The target was the bacterial large ribosomal subunit protein uL23.

Target sequence: MDPYTIVKYPLITEKSTLLGADNQYVFEVDTKANKVEIAKAVSTIFKVDVDKVRTLNVKPEQRPFGSRARKRKARKKAIVTLKAGHKIDLAI

Starting binder: GSVREEVRELIRELKLLIKQLEDPNYKTDAKIMIFFLKKHPNRDYIRELMREARKFIRMLRKIIAKQQ

Predicted complex (target, then binder):
Amino acid sequence: MDPYTIVKYPLITEKSTLLGADNQYVFEVDTKANKVEIAKAVSTIFKVDVDKVRTLNVKPEQRPFGSRARKRKARKKAIVTLKAGHKIDLAI
Amino acid sequence: GSVREEVRELIRELKLLIKQLEDPNYKTDAKIMIFFLKKHPNRDYIRELMREARKFIRMLRKIIAKQQ
């Protein structure tokens, strides 16, 4: 499977930037991807070894009664920890 | 502009902001964003990626303003 089908884009906030000091990075991922597939995709994309992956399923948001319900698609976030001594090193 | 042109503008802006950032963690995050913008500009989720990039640019401008 194409690793960019699994790992869609980075999710970057002030809070997630702090995780970078601990070699942790947050991505939006395919909702059907498991931890093994996510680890393999990140390893392929960034040429790094992955220590562990944590996932969070994000429920669609719904508004309270009496308003137009805005049904958003289910989403999945992955928090990826790189192995010690590995870092994302990108030429820009 | 086309999606490809908009992506190029986001990359250019991120590169300029990297030069102004002091915190290496924010520099790394900006490089990761550029990496995704460069690799797959026509993916099904390109609009979501661009939206995340714009949010991040706004955050970086605030960070840089506080450095002054």

All structures and binding effects described here were predicted by computer, and none was measured.

## Round 1: F35G

The first substitution was F35G, in the binder's second helix, where F35 lay against target residues Y4, I45, F46 and L90. With F35G in place, the binder was predicted to match the starting design, which was retained.

Glycine made no lasting contact, but binder I32 now reached target F46. That may have offset part of the loss, and it suggested that position 35 did not need a ring.

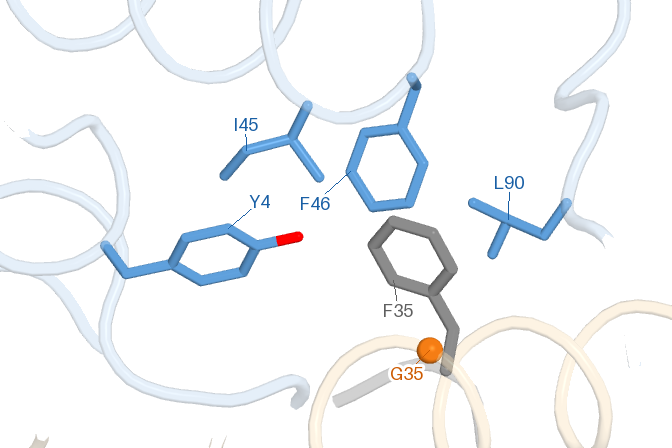
F35G beside target Y4, I45, F46 and L90, with the old side chain in gray, the new residue in orange and the target in blue. Throughout, dashed lines are the polar contacts of just the one model drawn; the text follows the consensus of the predictions, so the two can differ.

## Round 2: D29M and K39R

In helix 2, D29 touched target I12 and T17 and hydrogen-bonded to T17, while K39 rested on target Y4. The predicted effect of D29M with K39R on binding was neutral, and neither was kept.

M29 gave up the hydrogen bond but added target Y25, R39 stayed on Y4, and binder M59 picked up target I12. The extra packing may have roughly balanced the lost polar bond.

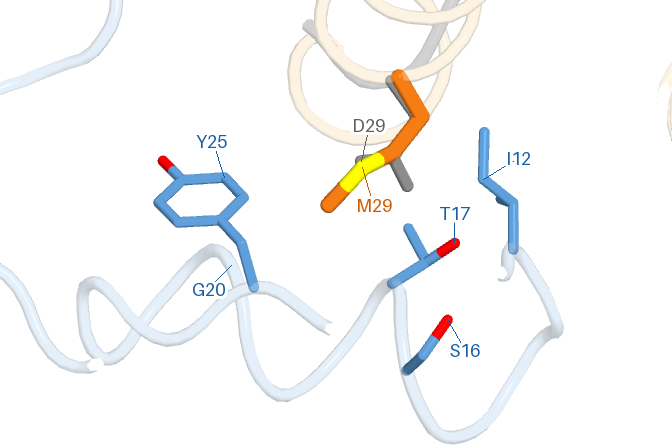
D29M with target I12, S16, T17, G20 and Y25.

## Round 3: Y45N

Binder Y45, in the loop after helix 2, leaned on target K8 and Y9 and hydrogen-bonded to the backbone of target Y4. In this binder, Y45N did not appreciably alter predicted binding, so tyrosine stayed.

Asparagine still touched K8 and Y9 but lost the hydrogen bond. Neither that bond nor the ring seemed essential.

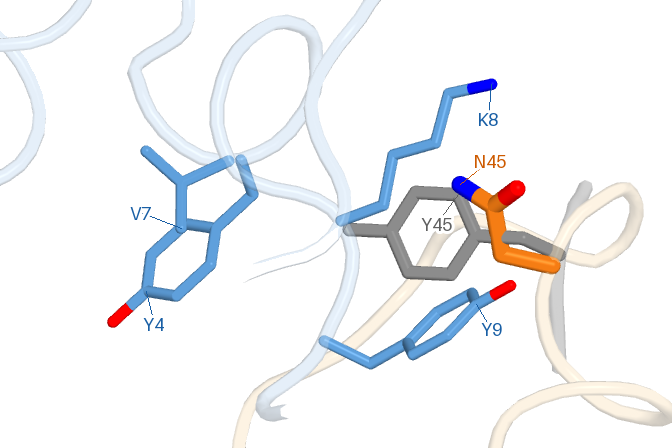
Y45N near target Y4, V7, K8 and Y9.

## Round 4: D29H

D29H replaced the aspartate that met target I12 and hydrogen-bonded to target T17. When this substitution was made, predicted binding went up, and the variant became the best design so far.

H29 lay against target I12, T17 and Y25, without the hydrogen bond. A mostly uncharged ring may suit this partly hydrophobic patch better than a carboxylate, which is costly to strip of water. However, methionine had reached the same residues in round 2 with no net gain, so contacts alone did not explain the result.

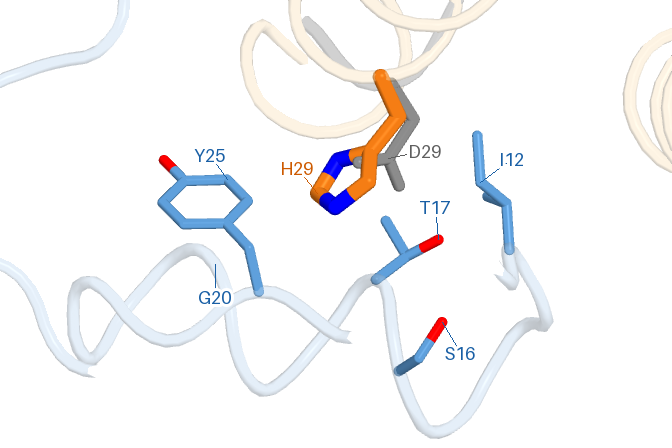
D29H among target I12, S16, T17, G20 and Y25.

## Round 5: H29T and Y45D

H29T removed the ring spanning target I12, T17 and Y25, and Y45D removed the one on target K8 and Y9. On this prediction, the pair would make binding much weaker than in the best design so far, and it was dropped.

T29 held only I12, and D45 hardly reached K8 or Y9. Binder R43 gained a hydrogen bond to the K8 backbone, but thinning two patches at once probably cost more. The share due to each substitution remained unknown.

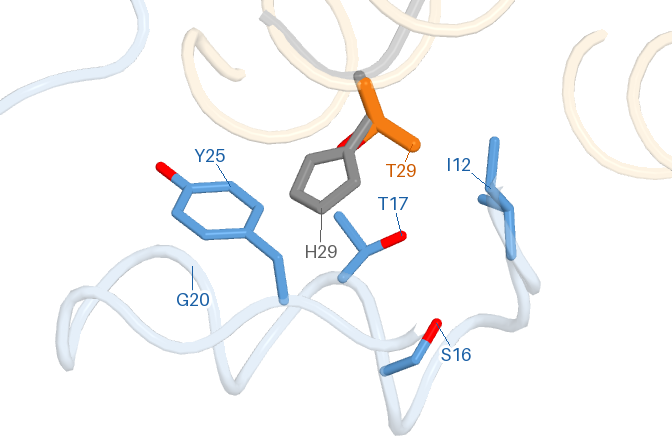
H29T with target I12, S16, T17, G20 and Y25.

## Round 6: H29F

H29F put a purely hydrophobic ring where histidine touched target I12, T17 and Y25. With it in place, the binder appeared in the model to equal the best design so far, which kept H29.

F29 retained those contacts and added target G20, while binder N25 hydrogen-bonded to the T17 backbone. Histidine's nitrogens were apparently dispensable, and the wider footprint brought no evident benefit.

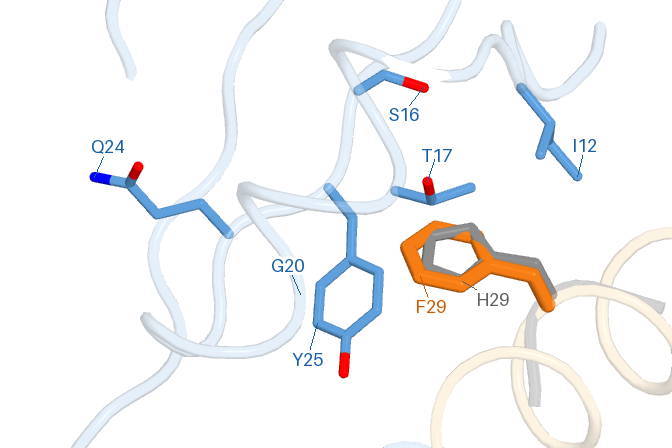
H29F beside target I12, S16, T17, G20, Q24 and Y25.

## Round 7: H29Y and K31N

This round combined H29Y, over target I12, T17 and Y25, with K31N, at a helix 2 lysine that lay along target L90 and I92. The computed effect on binding was negative, and both were discarded.

Y29 kept histidine's contacts and added hydrogen bonds to the backbone of target S16 and Q24. N31 only grazed L90 and I92, and two other contacts vanished: binder K15 with target I92, and binder E52 with target L11. Lysine's long carbon chain can cover hydrophobic residues as asparagine cannot, making K31N a plausible but unproven cause.

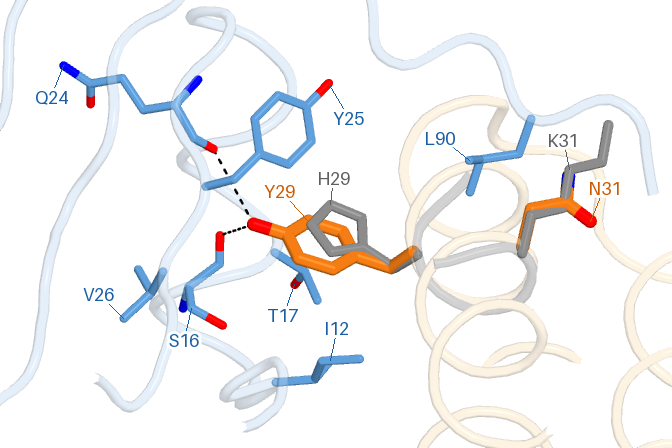
H29Y and K31N with target I12, S16, T17, Q24, Y25, V26 and L90.

## Round 8: L49A

L49A shortened a helix 3 residue that rested on target Y9. In this binder, the substitution left predicted binding essentially unaltered and was not carried forward.

A49 still touched Y9. The part of the side chain nearest the backbone was probably enough here.

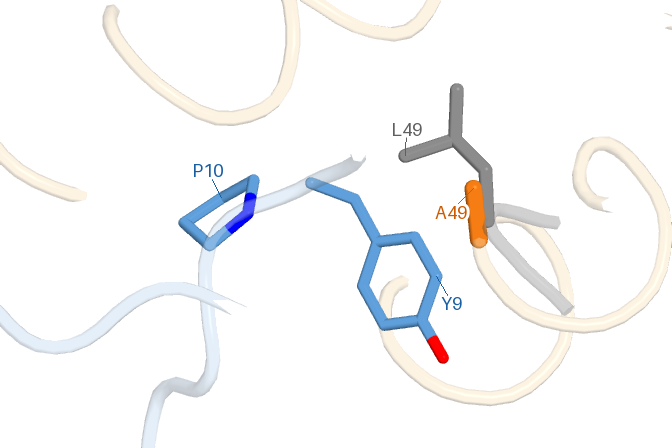
L49A next to target Y9 and P10.

## Round 9: H29N

H29N exchanged the ring on target I12, T17 and Y25 for a small amide. When it was made, predicted binding stayed put, and H29 was retained.

N29 lost Y25 but touched I12 and hydrogen-bonded to T17, much as the original aspartate had. That a neutral look-alike of aspartate matched histidine hinted that shedding the charge mattered more than gaining a ring. The neutral methionine of round 2, tested only alongside K39R, left this uncertain.

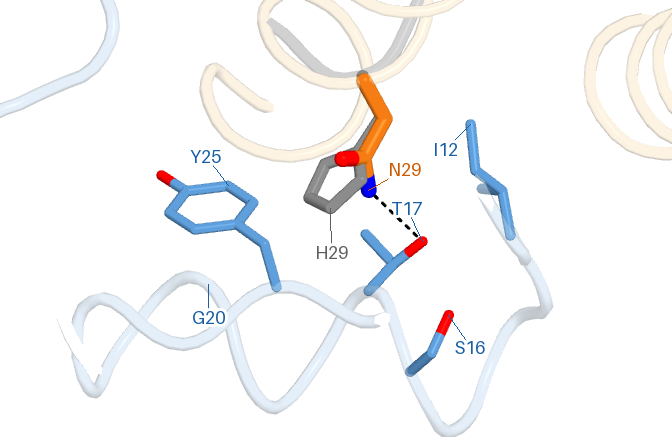
H29N with target I12, S16, T17, G20 and Y25.

## Round 10: K39Q and E52K

Binder K39 touched target Y4, and E52, in helix 3, touched target Y9 and L11. On this prediction, K39Q with E52K would weaken binding, so the pair was set aside.

Q39 remained on Y4. K52 kept Y9, lost L11 and brought a positive charge close to target R75. Repulsion was a likely contributor, although the charge reversal was never tested alone.

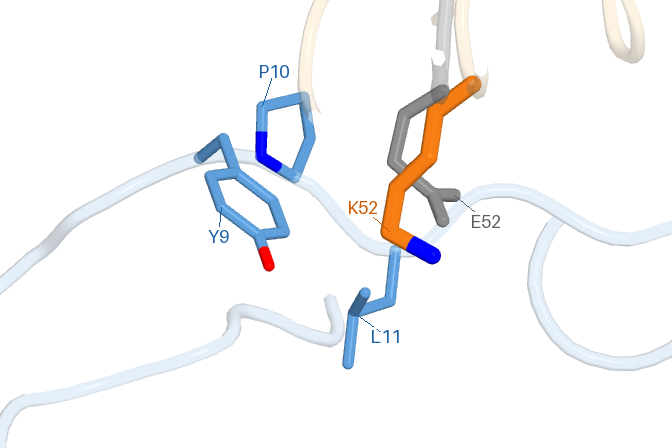
E52K near target Y9, P10 and L11.

## Round 11: Y26Q

Y26Q replaced a helix 2 tyrosine whose only target partner was T17. With Y26Q in place, the binder was expected to perform like the best design so far, which stood unchanged.

Glutamine touched T17 as well, suggesting that this small contact did not depend on an aromatic side chain.

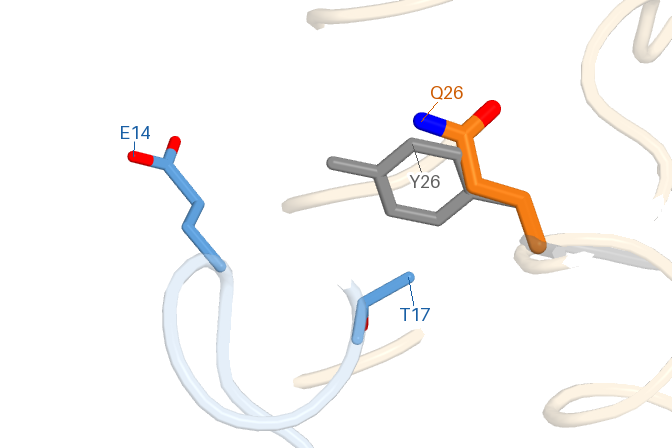
Y26Q beside target E14 and T17.

## Round 12: K31F and F36I

K31F altered the binder's contact with target L90 and I92. F36I altered a helix 2 residue nestled among target Y4, V7, K8, Y9, P10, F27 and F46. Their predicted effect on binding was strongly negative, and neither was kept.

F31 preserved both of lysine's contacts. I36, however, reached only P10 and F46, and binder F35 slipped off target Y4. A shorter, branched side chain probably left the pocket underfilled, though a cost from K31F could not be excluded.

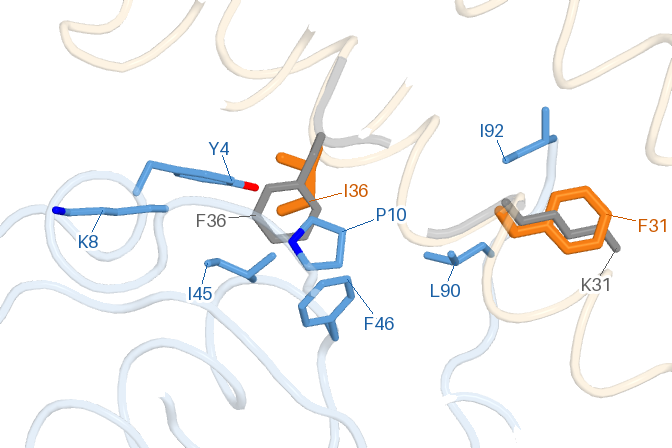
F36I and K31F with target Y4, K8, P10, I45, F46, L90 and I92.

## Round 13: F35V and H40G

Binder F35 lay against target Y4, I45, F46 and L90, while H40, at the end of helix 2, by now only brushed target K8. In this binder, F35V with H40G boosted predicted binding, and both joined D29H in the best design so far.

V35 kept Y4 and L90, and G40 had no persistent contact. Earlier in the helix, binder N25 now touched target T17 and hydrogen-bonded to its backbone, and binder T28 met target I88. Less bulk may have let the helix settle more closely, or glycine may have eased the turn into the loop. Neither substitution could be credited alone, and shrinking position 35 to glycine had been neutral in round 1.

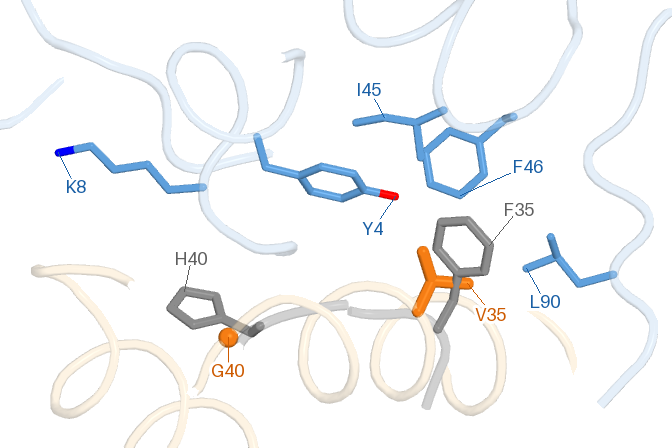
F35V and H40G near target Y4, K8, I45, F46 and L90.

## Round 14: H29F

H29F was tried in the new background, where histidine still touched target I12, T17 and Y25. When it was made, predicted binding held level, so H29 stayed.

Phenylalanine again added target G20, while binder N25 stopped packing against T17. As in round 6, the two rings seemed interchangeable.

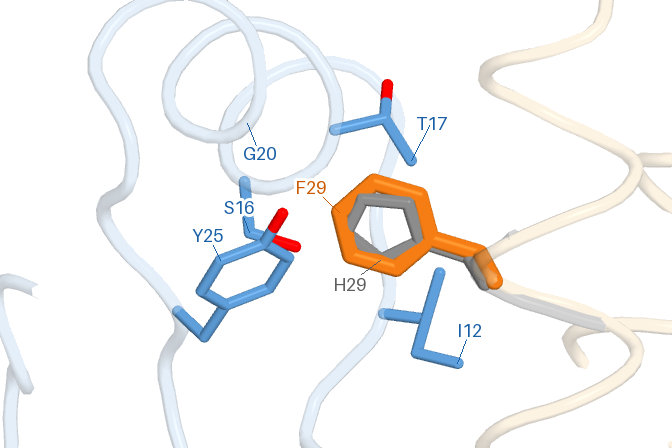
H29F among target I12, S16, T17, G20 and Y25.

## Round 15: F36Y and Y45R

F36Y added a hydroxyl to the ring enclosed by target Y4, V7, K8, Y9, P10, F27, I45 and F46. Y45R replaced the tyrosine that touched target K8 and Y9 and hydrogen-bonded to the Y4 backbone. On this prediction, the pair would make binding far weaker, and it was rejected.

Y36 hydrogen-bonded to the V7 backbone but lost F27, I45 and F46. R45 kept only K8, placing like charges together. Binder R43 lost its salt bridge to target D2 and its contact with Y4, and binder E52 left target L11. Both a polar group in a hydrophobic pocket and charge repulsion could have contributed.

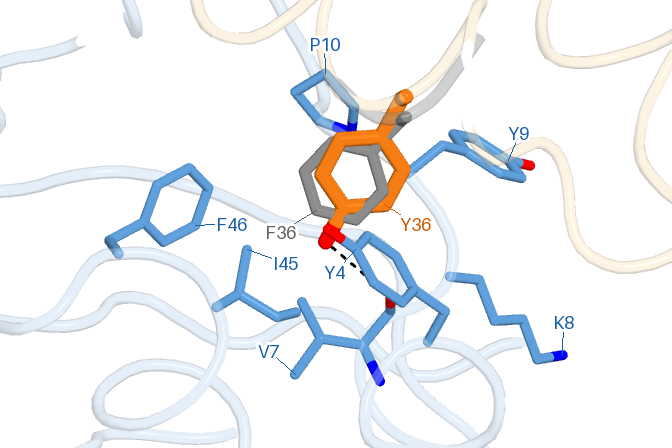
F36Y with target Y4, V7, K8, Y9, P10, I45 and F46.

## Round 16: F56W and M59L

In helix 3, F56 touched target I12, and M59 touched target T13 and E14. With F56W and M59L in place, the binder was predicted to underperform the best design so far, and both were dropped.

W56 spread onto T13 and T17, L59 kept methionine's partners, and binder E52 hydrogen-bonded to the I12 backbone. Binder N25, however, lost its hold on T17. The larger ring may have crowded that area, but its effect could not be separated from that of M59L.

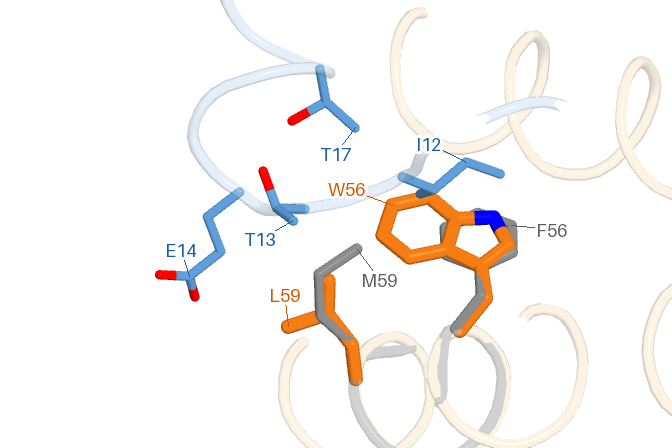
F56W and M59L beside target I12, T13, E14 and T17.

## Round 17: K15R

K15R changed a helix 1 lysine that touched I92, the target's last residue. The modelled effect on binding was neutral, and lysine was retained.

R15 scarcely reached I92, and binder N25 again lost its packing and hydrogen bond with T17. Those N25 contacts therefore seemed insufficient to explain either the gain in round 13 or the loss in round 16.

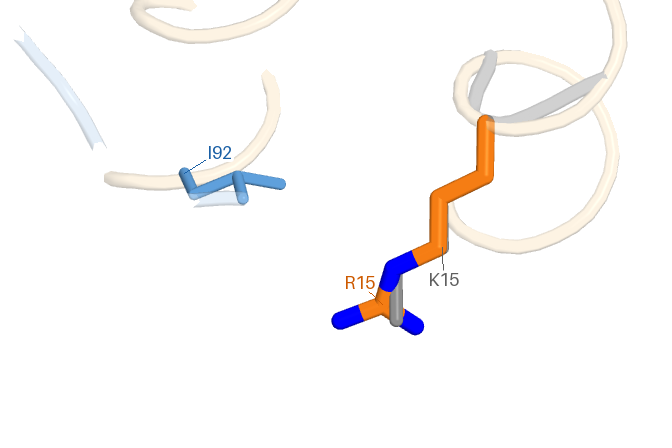
K15R next to target I92.

## Round 18: H29Y and F56L

H29Y changed the ring on target I12, T17 and Y25, and F56L trimmed the binder's other ring on I12. In this binder, the pair did not noticeably alter predicted binding and was not adopted.

Y29 added target G20 and a hydrogen bond to the S16 backbone, while L56 kept I12. Binder N25 hydrogen-bonded to the backbone of target A21, and binder E52 and K55 to that of I12. Meanwhile, binder N25 and Y26 no longer packed against T17, and R43 left Y4. Gains and losses may have cancelled. Tyrosine's tolerance here also strengthened the suspicion of K31N in round 7.

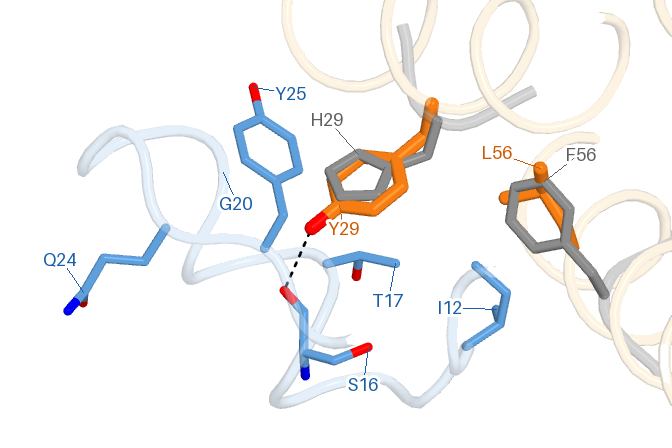
H29Y and F56L with target I12, S16, T17, G20, Q24 and Y25.

## What the predictions favored

The best design overall came from round 13 and carried D29H, F35V and H40G. It was predicted to bind far better than the starting design, with a confidently modelled interface.

Final binder: GSVREEVRELIRELKLLIKQLEDPNYKTHAKIMIVFLKKGPNRDYIRELMREARKFIRMLRKIIAKQQ

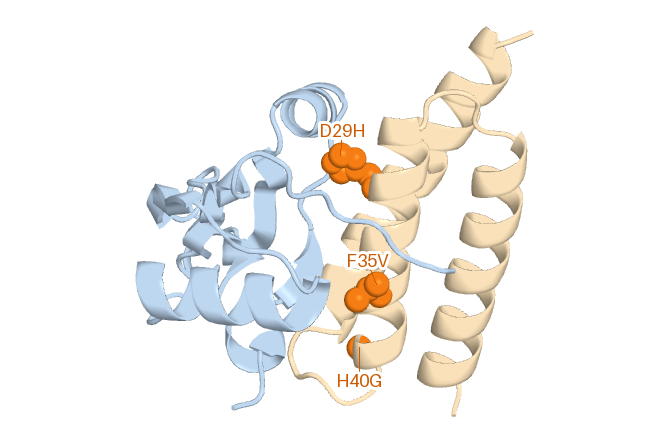
The final complex, with the target in pale blue, the binder in pale orange and the side chains that differ from the start as orange spheres.

Binder helix 2 carried most of the interface. The predictions favored phenylalanine at 36, in the pocket around target V7, P10, F27 and F46, since both pairs that replaced it fared much worse. Binder I32 and M33, never varied, extended this hydrophobic core over target P10. Over target I12 and T17, position 29 did equally well with histidine, phenylalanine or asparagine, all largely uncharged. Valine at 35 with glycine at 40 was favored over the bulkier originals, and position 31 seemed to need enough length to cover target L90 and I92. Binder positions 15, 26 and 49 tolerated the replacements tried, as position 45 did asparagine.

Although these warnings all came from paired substitutions, the predictions argued against branched or hydroxyl-bearing replacements at 36, either charge at 45 beside target K8 and Y9, a positive charge at 52 near target R75, and tryptophan at 56 with leucine at 59. Above all, they favored keeping the hydrophobic pocket filled, and extra hydrogen bonds did not make up for lost packing.